Mutating a nanobody against a DUF559 domain-containing protein

The target was a DUF559 domain-containing protein from a Hyphomonadaceae bacterium.

Target sequence: MRNAKTQKFARSLRNSPTKAETILWKILRNLNIEKVKFRRQHPIPPYITDFAALEIKLIIEVDGATHSTEAELMYDQARTNFLVEKGFEIIRVWNDDIYKNLSGVLEYLASRISELKQTNKQTH

Starting nanobody: DVQLQESGGGLVQAGGSLRLSCAASGSISSFNRMGWWRQAPGKEREFVARIGAGRFPSLADSVKGRFTISIDSAENTLALQMNRLKPEDTAVYYCFADRTDDYWGQGTQVTVSS

This is the structural model for those sequences.
Amino acid sequence: MRNAKTQKFARSLRNSPTKAETILWKILRNLNIEKVKFRRQHPIPPYITDFAALEIKLIIEVDGATHSTEAELMYDQARTNFLVEKGFEIIRVWNDDIYKNLSGVLEYLASRISELKQTNKQTH
Amino acid sequence: DVQLQESGGGLVQAGGSLRLSCAASGSISSFNRMGWWRQAPGKEREFVARIGAGRFPSLADSVKGRFTISIDSAENTLALQMNRLKPEDTAVYYCFADRTDDYWGQGTQVTVSS
Repeated sequence: MRNAKTQKFARSLRNSPTKAETILWKILRNLNIEKVKFRRQHPIPPYITDFAALEIKLIIEVDGATHSTEAELMYDQARTNFLVEKGFEIIRVWNDDIYKNLSGVLEYLASRISELKQTNKQTH
Repeated sequence: DVQLQESGGGLVQAGGSLRLSCAASGSISSFNRMGWWRQAPGKEREFVARIGAGRFPSLADSVKGRFTISIDSAENTLALQMNRLKPEDTAVYYCFADRTDDYWGQGTQVTVSS
């Protein structure tokens, strides 16, 4: 069985974040938007999320693909359903948004984080 | 639940223009990612245009310079302006949007006659 070679290759891909993920992590870590802390590469088994803010139950995913086939859509829906059942909201950001208009991405994320903090505050 | 409804399709002569609109229950600005895909008979659904969280438009090479995607805040719609239409643009056009969950419209037919 070739699982060891496949596992090593898959682990290498997960341990080498994309340029877009690196850019976004620097901003999320440094800006500390609304004092919300993010964790990078946070596991919610069987999945690993790009960024998670556990206190507001928010996941941010950097996505380079388009979901144009039925198989791709079904895969994303199963992951989404699982994370929603765990109480998370998911924001997916295309890598081109990060490369081409990072300030727009940050403005959008700040608005959503602020909105989610307000909702969490009211349920206290 | 969120429903997406396309409008603005129809029959147009080559070189003509159409404007597609996609309306959603709730605010169109609340979606993280939005876009248009199309499917011609006997072909796979293909990417046309998208606009994501950064509100930076991206278009397929085959439509660059002819199509424009935008969020129309006054009408609360996602719009696709299609200019200089070609017979090859004939397809069903689908609106896509996401907000944690993914949503697709039922599609609108665009037919470009030569």

The nanobody lay across the target strand running from E89 to W94 (both chains are numbered sequentially, without an antibody scheme). CDR1 and CDR3 met that strand, CDR2 reached the helical surface around target D97 and Y108, and the framework touched target T66 and L73. All structures and binding outcomes here were computational predictions, and none was measured. Mutations were made in the nanobody, and each mutant was compared with the parent sequence, the best design up to that point.

1. N32G/I51M/R55G. In CDR1, N32 hydrogen-bonded to target Y108 and the I90 backbone. In CDR2, I51 grazed target W94 and R55 rested on Y108. The modelled interface deteriorated sharply, leaving no reliable pose. Stripping side chains from around Y108 may have been the cause.

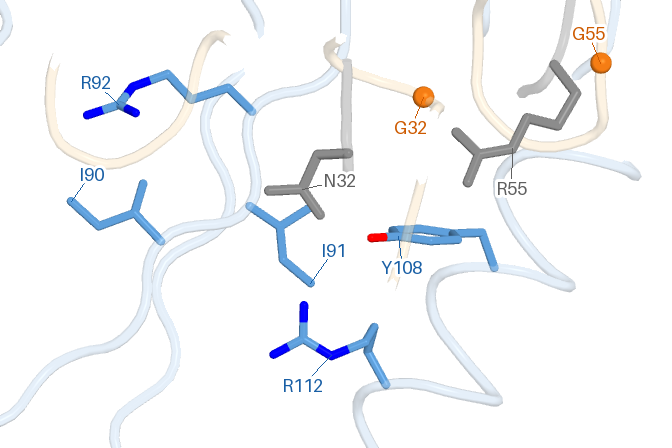
N32G and R55G near target I90 and Y108, with old side chains gray, new ones orange and target residues blue. In every panel, a dashed line is a polar contact in that particular model; the text goes by what most predictions agree on, which may be fewer bonds.

2. N32K/G52L. N32 also packed on target I91, while G52 of CDR2 skimmed target W94 and D97. This mutant ranked far worse and could not be placed confidently. Lysine may have been repelled by nearby target R112, or leucine may have crowded the surface.

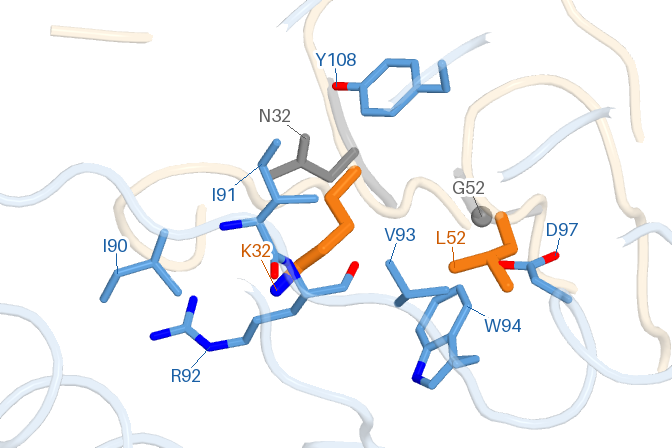
N32K and G52L near target I91, W94 and Y108.

3. G54H/T100S. The backbone of G54, in CDR2, bonded to target N101, and T100 of CDR3 bonded to target I90 and R92. Predicted affinity was much lower, with no dependable pose. Histidine was the more drastic substitution, and the loop may have needed glycine's flexibility.

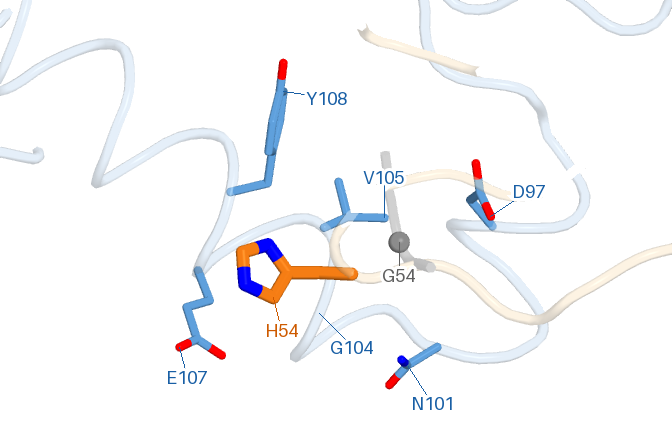
G54H near target D97, N101 and Y108.

4. R33E/G52Y/G54R. R33 of CDR1 formed a salt bridge with target D63, G52 skimmed target W94, and G54 bonded to target N101. The mutant ranked worse. In a shifted pose, E33 bonded to W94 and Y52 packed on target V93, W94, D97 and Y108, while R54 found no stable partner. These gains apparently could not repay the lost salt bridge and nanobody N32's lost hold on Y108.

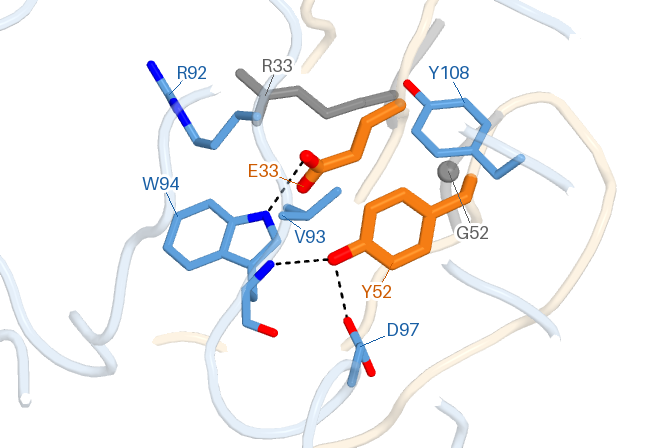
G52Y and R33E near target R92, W94 and D97, with the old binder overlaid on the new pose.

5. R50M/R55I. R50 of CDR2 lay on target W94 and paired with target D96, and R55 touched target Y108. The modelled interface deteriorated badly, and no convincing pose emerged. Methionine could not replace the salt bridge, a plausible cost, though R55I may have contributed.

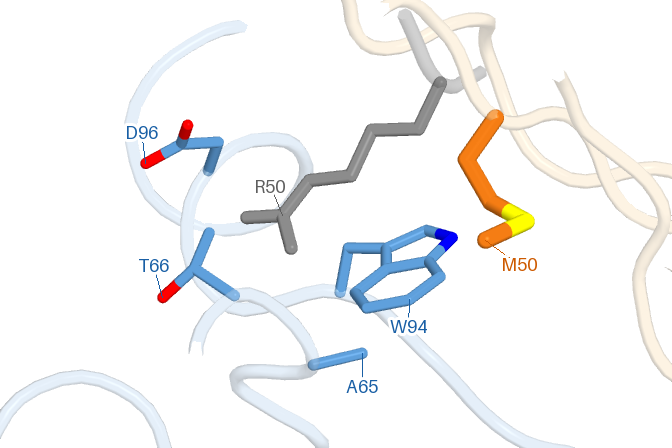
R50M near target W94 and D96.

6. N32L/R33V. These CDR1 neighbors bonded to target I90 and Y108, and to target D63, respectively. Predicted affinity fell steeply, and the placement became uncertain. Hydrocarbon side chains could make none of those polar interactions, which probably mattered.

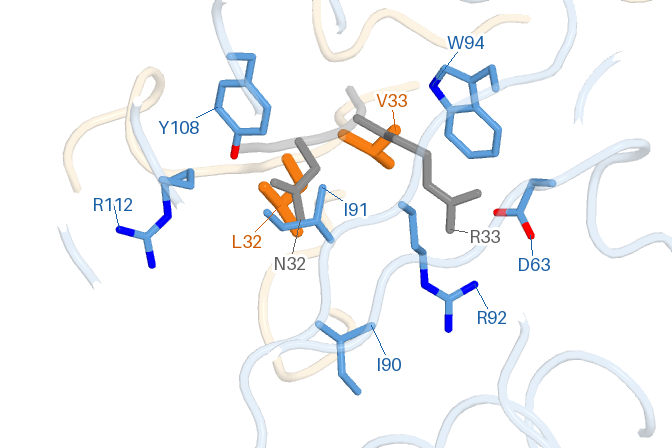
N32L and R33V near target D63, I90 and Y108.

7. N32L/M34V/D101G. N32 held target I90 and Y108, M34 of CDR1 brushed target W94, and D101 of CDR3 bonded to target Q77. The mutant ranked far worse, without a trustworthy pose. Suspicion fell on the recurring N32L, although it was never tested alone.

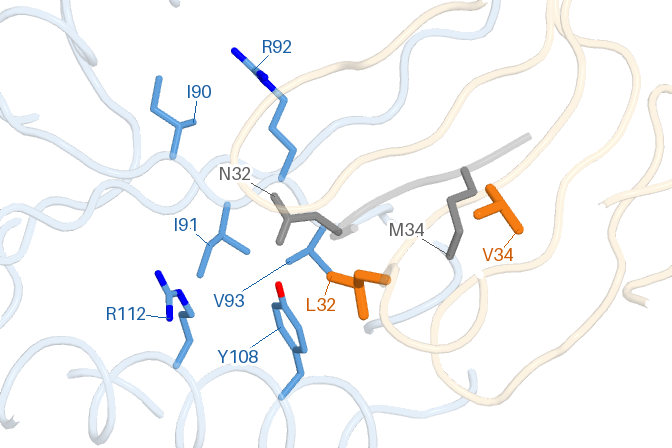
N32L and M34V near target I90, R92 and Y108.

8. F31L/D98F. F31 of CDR1 lightly touched target Y108, and D98 of CDR3 paired with target R92. Predicted affinity was lower. L31 remained marginal, F98 packed on target I90 and R92, and nanobody N32 and T100 lost bonds to Y108 and R92, respectively. Despite new bonds elsewhere, packing seemed a poor exchange for charge pairing.

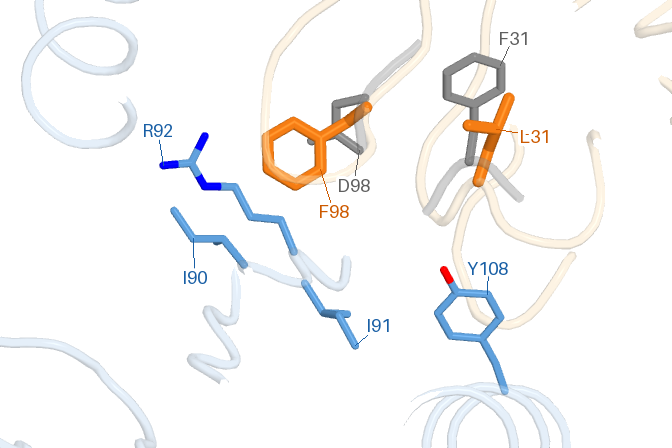
D98F and F31L near target I90, R92 and Y108.

9. A53G/F56Y. In CDR2, A53 sat against target V93 and Y108, and F56 against target K100 and N101. The modelled interface deteriorated greatly, with no credible pose. Losing alanine's methyl may have left a hydrophobic gap, though the added hydroxyl could not be excused.

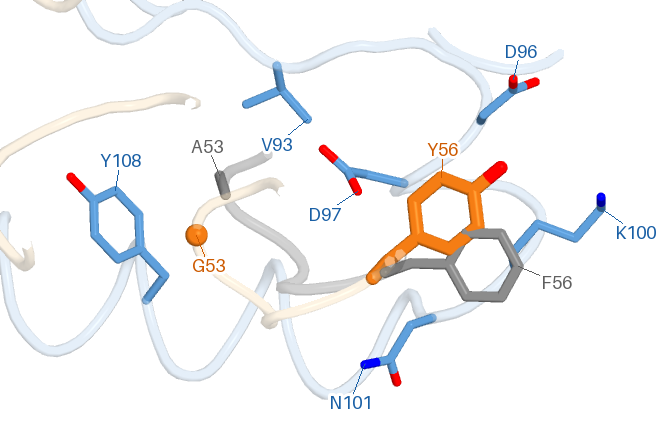
F56Y and A53G near target V93, K100 and Y108.

10. G54A/T100V. G54 bonded to target N101, and the T100 hydroxyl to the target I90 backbone. This pair ranked far worse and gave no secure placement. Valine mimics threonine's shape but cannot make that bond, and alanine may have strained CDR2.

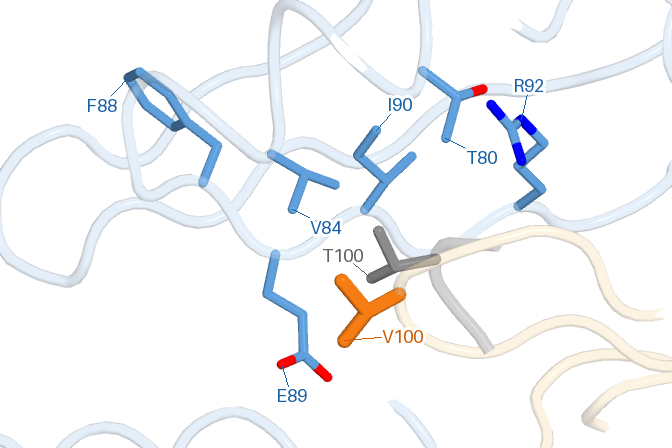
T100V near target E89, I90 and R92.

11. M34Y/R50I. M34 brushed target W94, while R50 packed on it and paired with target D96. Predicted affinity was far lower, and the pose was unresolved. Removing the R50 charge was again a suspect, alongside tyrosine's bulk.

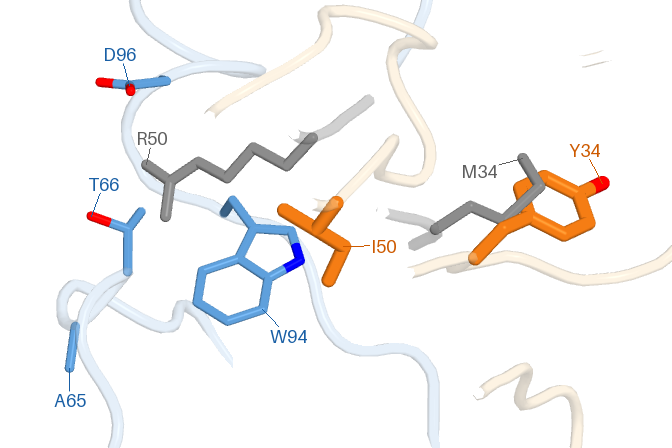
R50I and M34Y near target W94 and D96.

12. T100S/D101Y. In CDR3, T100 bonded to target I90 and R92, and D101 to target Q77. The modelled interface improved greatly, and this became the parent sequence. S100 kept those bonds and added a backbone-to-backbone bond with I90. Y101 packed on helical target residues T80 and V84 and bonded to N81. The smaller serine may have let the backbones approach, but the two contributions were not separated. Its success here also pointed to G54H as the problem in mutant 3.

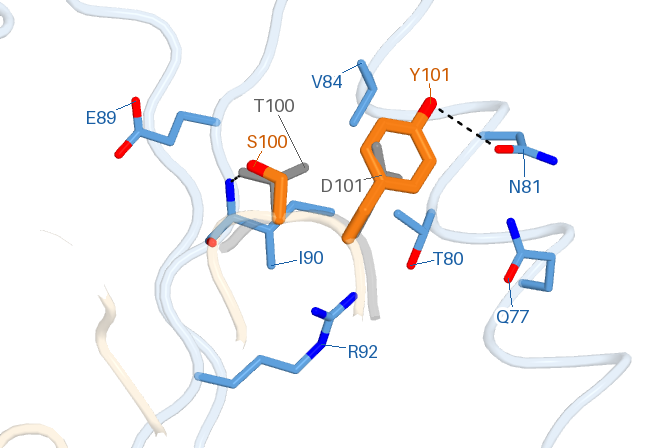
T100S and D101Y near target T80, N81, V84 and I90.

13. M34L/A53V. M34 grazed target W94, and A53 packed on target V93 and Y108. The mutant ranked better and was carried forward. L34 stayed peripheral, whereas V53 additionally reached target V105. Fuller occupation of this hydrophobic patch was the likeliest explanation, although nanobody N32 also regained a bond to Y108 that mutant 12 had lost.

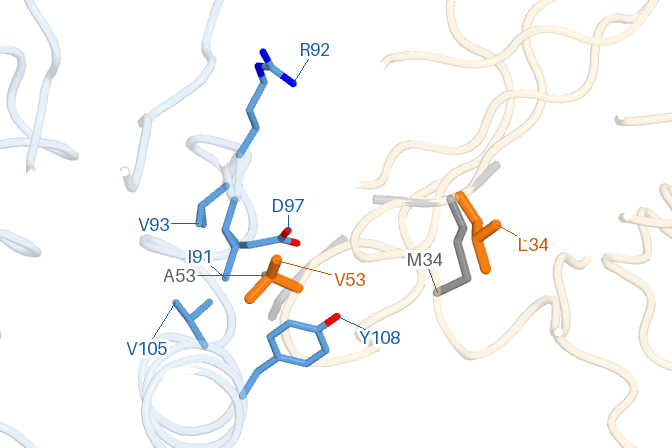
A53V and M34L near target V93, V105 and Y108.

14. F31V/N32D/P57I. F31 brushed target Y108, N32 bonded to it and packed on target I91, and P57 of CDR2 had no stable contact. Predicted affinity was higher, making this the new parent sequence. D32 kept the Y108 bond and gained a salt bridge with target R112. The V31 backbone also bonded to Y108, while I57 remained uninvolved. Aspartate plausibly helped by retaining asparagine's size and polarity, unlike glycine, lysine or leucine, while adding a complementary charge.

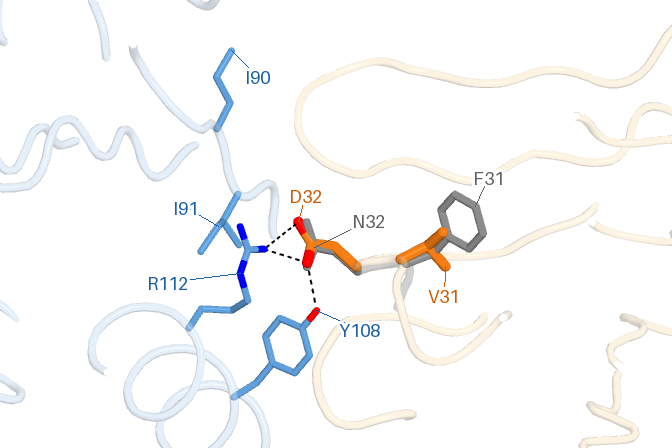
N32D and F31V near target Y108 and R112.

15. V53F/S100P. V53 nestled among target V93, V105 and Y108, and S100 bonded to target E89, I90 and R92. The mutant ranked far worse, and no pose was dependable. Phenylalanine may have overfilled the patch, and proline lacks both the hydroxyl and the backbone NH useful for binding a strand.

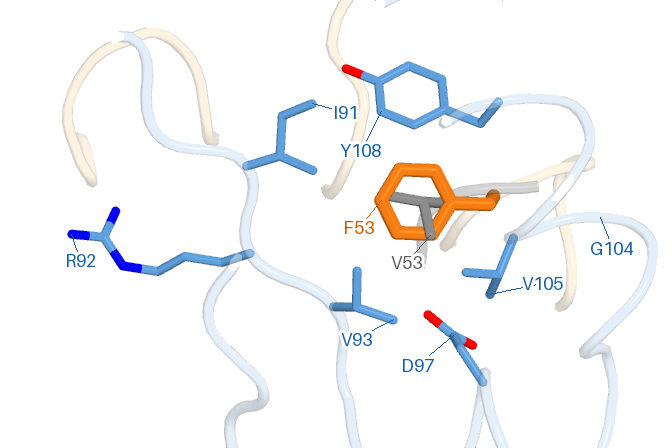
V53F near target V93, V105 and Y108.

16. S29L/V31F/Y101V. S29 of CDR1 had no stable contact, the V31 backbone bonded to target Y108, and Y101 covered target T80, N81 and V84. Predicted affinity was essentially unchanged, so the parent sequence stayed. L29 remained uninvolved, and F31 and V101 only skimmed the target. Neither the V31 bond nor the tyrosine's packing appeared essential.

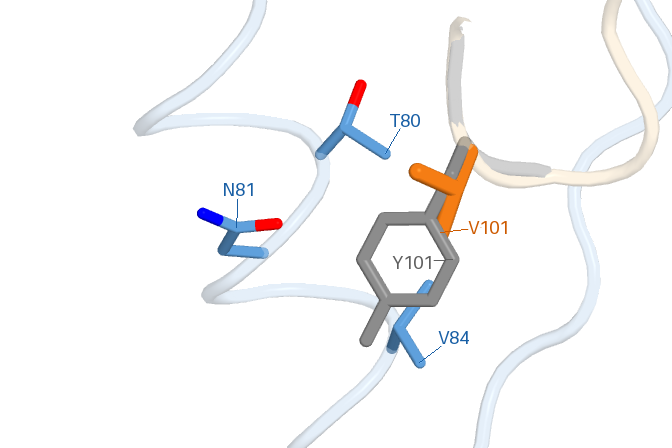
Y101V near target T80, N81 and V84.

17. F56W/Y101S. F56 lay on target K100 and N101, and Y101 on the target helix bearing T80. The mutant ranked about level and was not adopted. W56 kept the same partners, while S101 hardly reached the helix. This tolerance suggested that mutant 12 owed more to serine at 100, or to removing D101, than to the tyrosine ring.

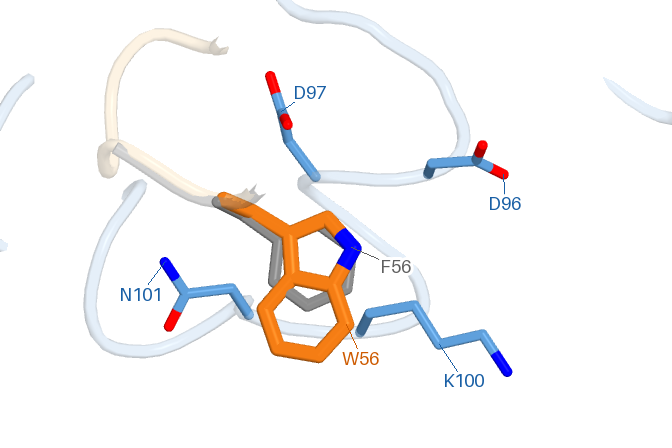
F56W near target K100 and N101.

18. R33L/F56W. R33 paired with target D63 and packed on target R92 and W94, while F56 touched target K100 and N101. The modelled interface deteriorated severely. W56 preserved its contacts, but L33 retained only W94. Nanobody R50 also lost its bonds to target A65 and D96, and nanobody F96 left W94. Since mutant 17 tolerated F56W, R33L was the probable cause: arginine seemed to support this whole cluster despite lying near the like-charged R92.

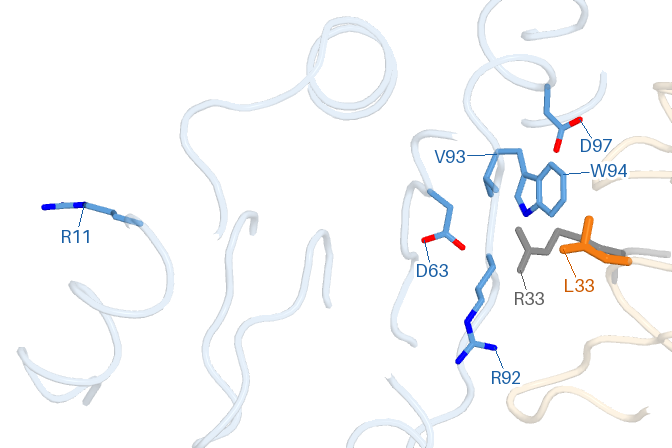
R33L near target D63, R92 and W94.

The best design overall was mutant 14, carrying F31V/N32D/M34L/A53V/P57I/T100S/D101Y. It ranked far better than the start, with a confidently predicted interface.

Final nanobody: DVQLQESGGGLVQAGGSLRLSCAASGSISSVDRLGWWRQAPGKEREFVARIGVGRFISLADSVKGRFTISIDSAENTLALQMNRLKPEDTAVYYCFADRSYDYWGQGTQVTVSS

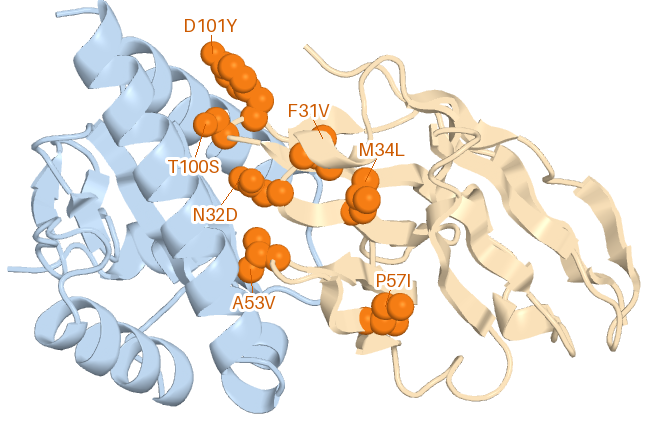
The final complex, with the target pale blue, the nanobody pale orange and side chains differing from the start as orange spheres.

The predictions favored complementary charges around the target's strand: nanobody R33 against target D63, R50 against D96, D98 against R92, and D32 against R112. They also favored a small hydroxyl side chain at nanobody position 100, bonding along the strand at I90, a modest hydrophobe at 53 for the target's V93/V105/Y108 patch, and glycine at 54. An aromatic residue suited nanobody position 56, and framework residues 44 to 47 lay along the target loop from T66 to T69. Nanobody positions 29, 31 and 101 appeared permissive.

The changes to avoid, mostly inferred from combined mutations, were hydrophobic replacements for the salt-bridging residues, glycine or lysine at 32, bulk at 52, glycine or phenylalanine at 53, any side chain at 54, and valine or proline at 100.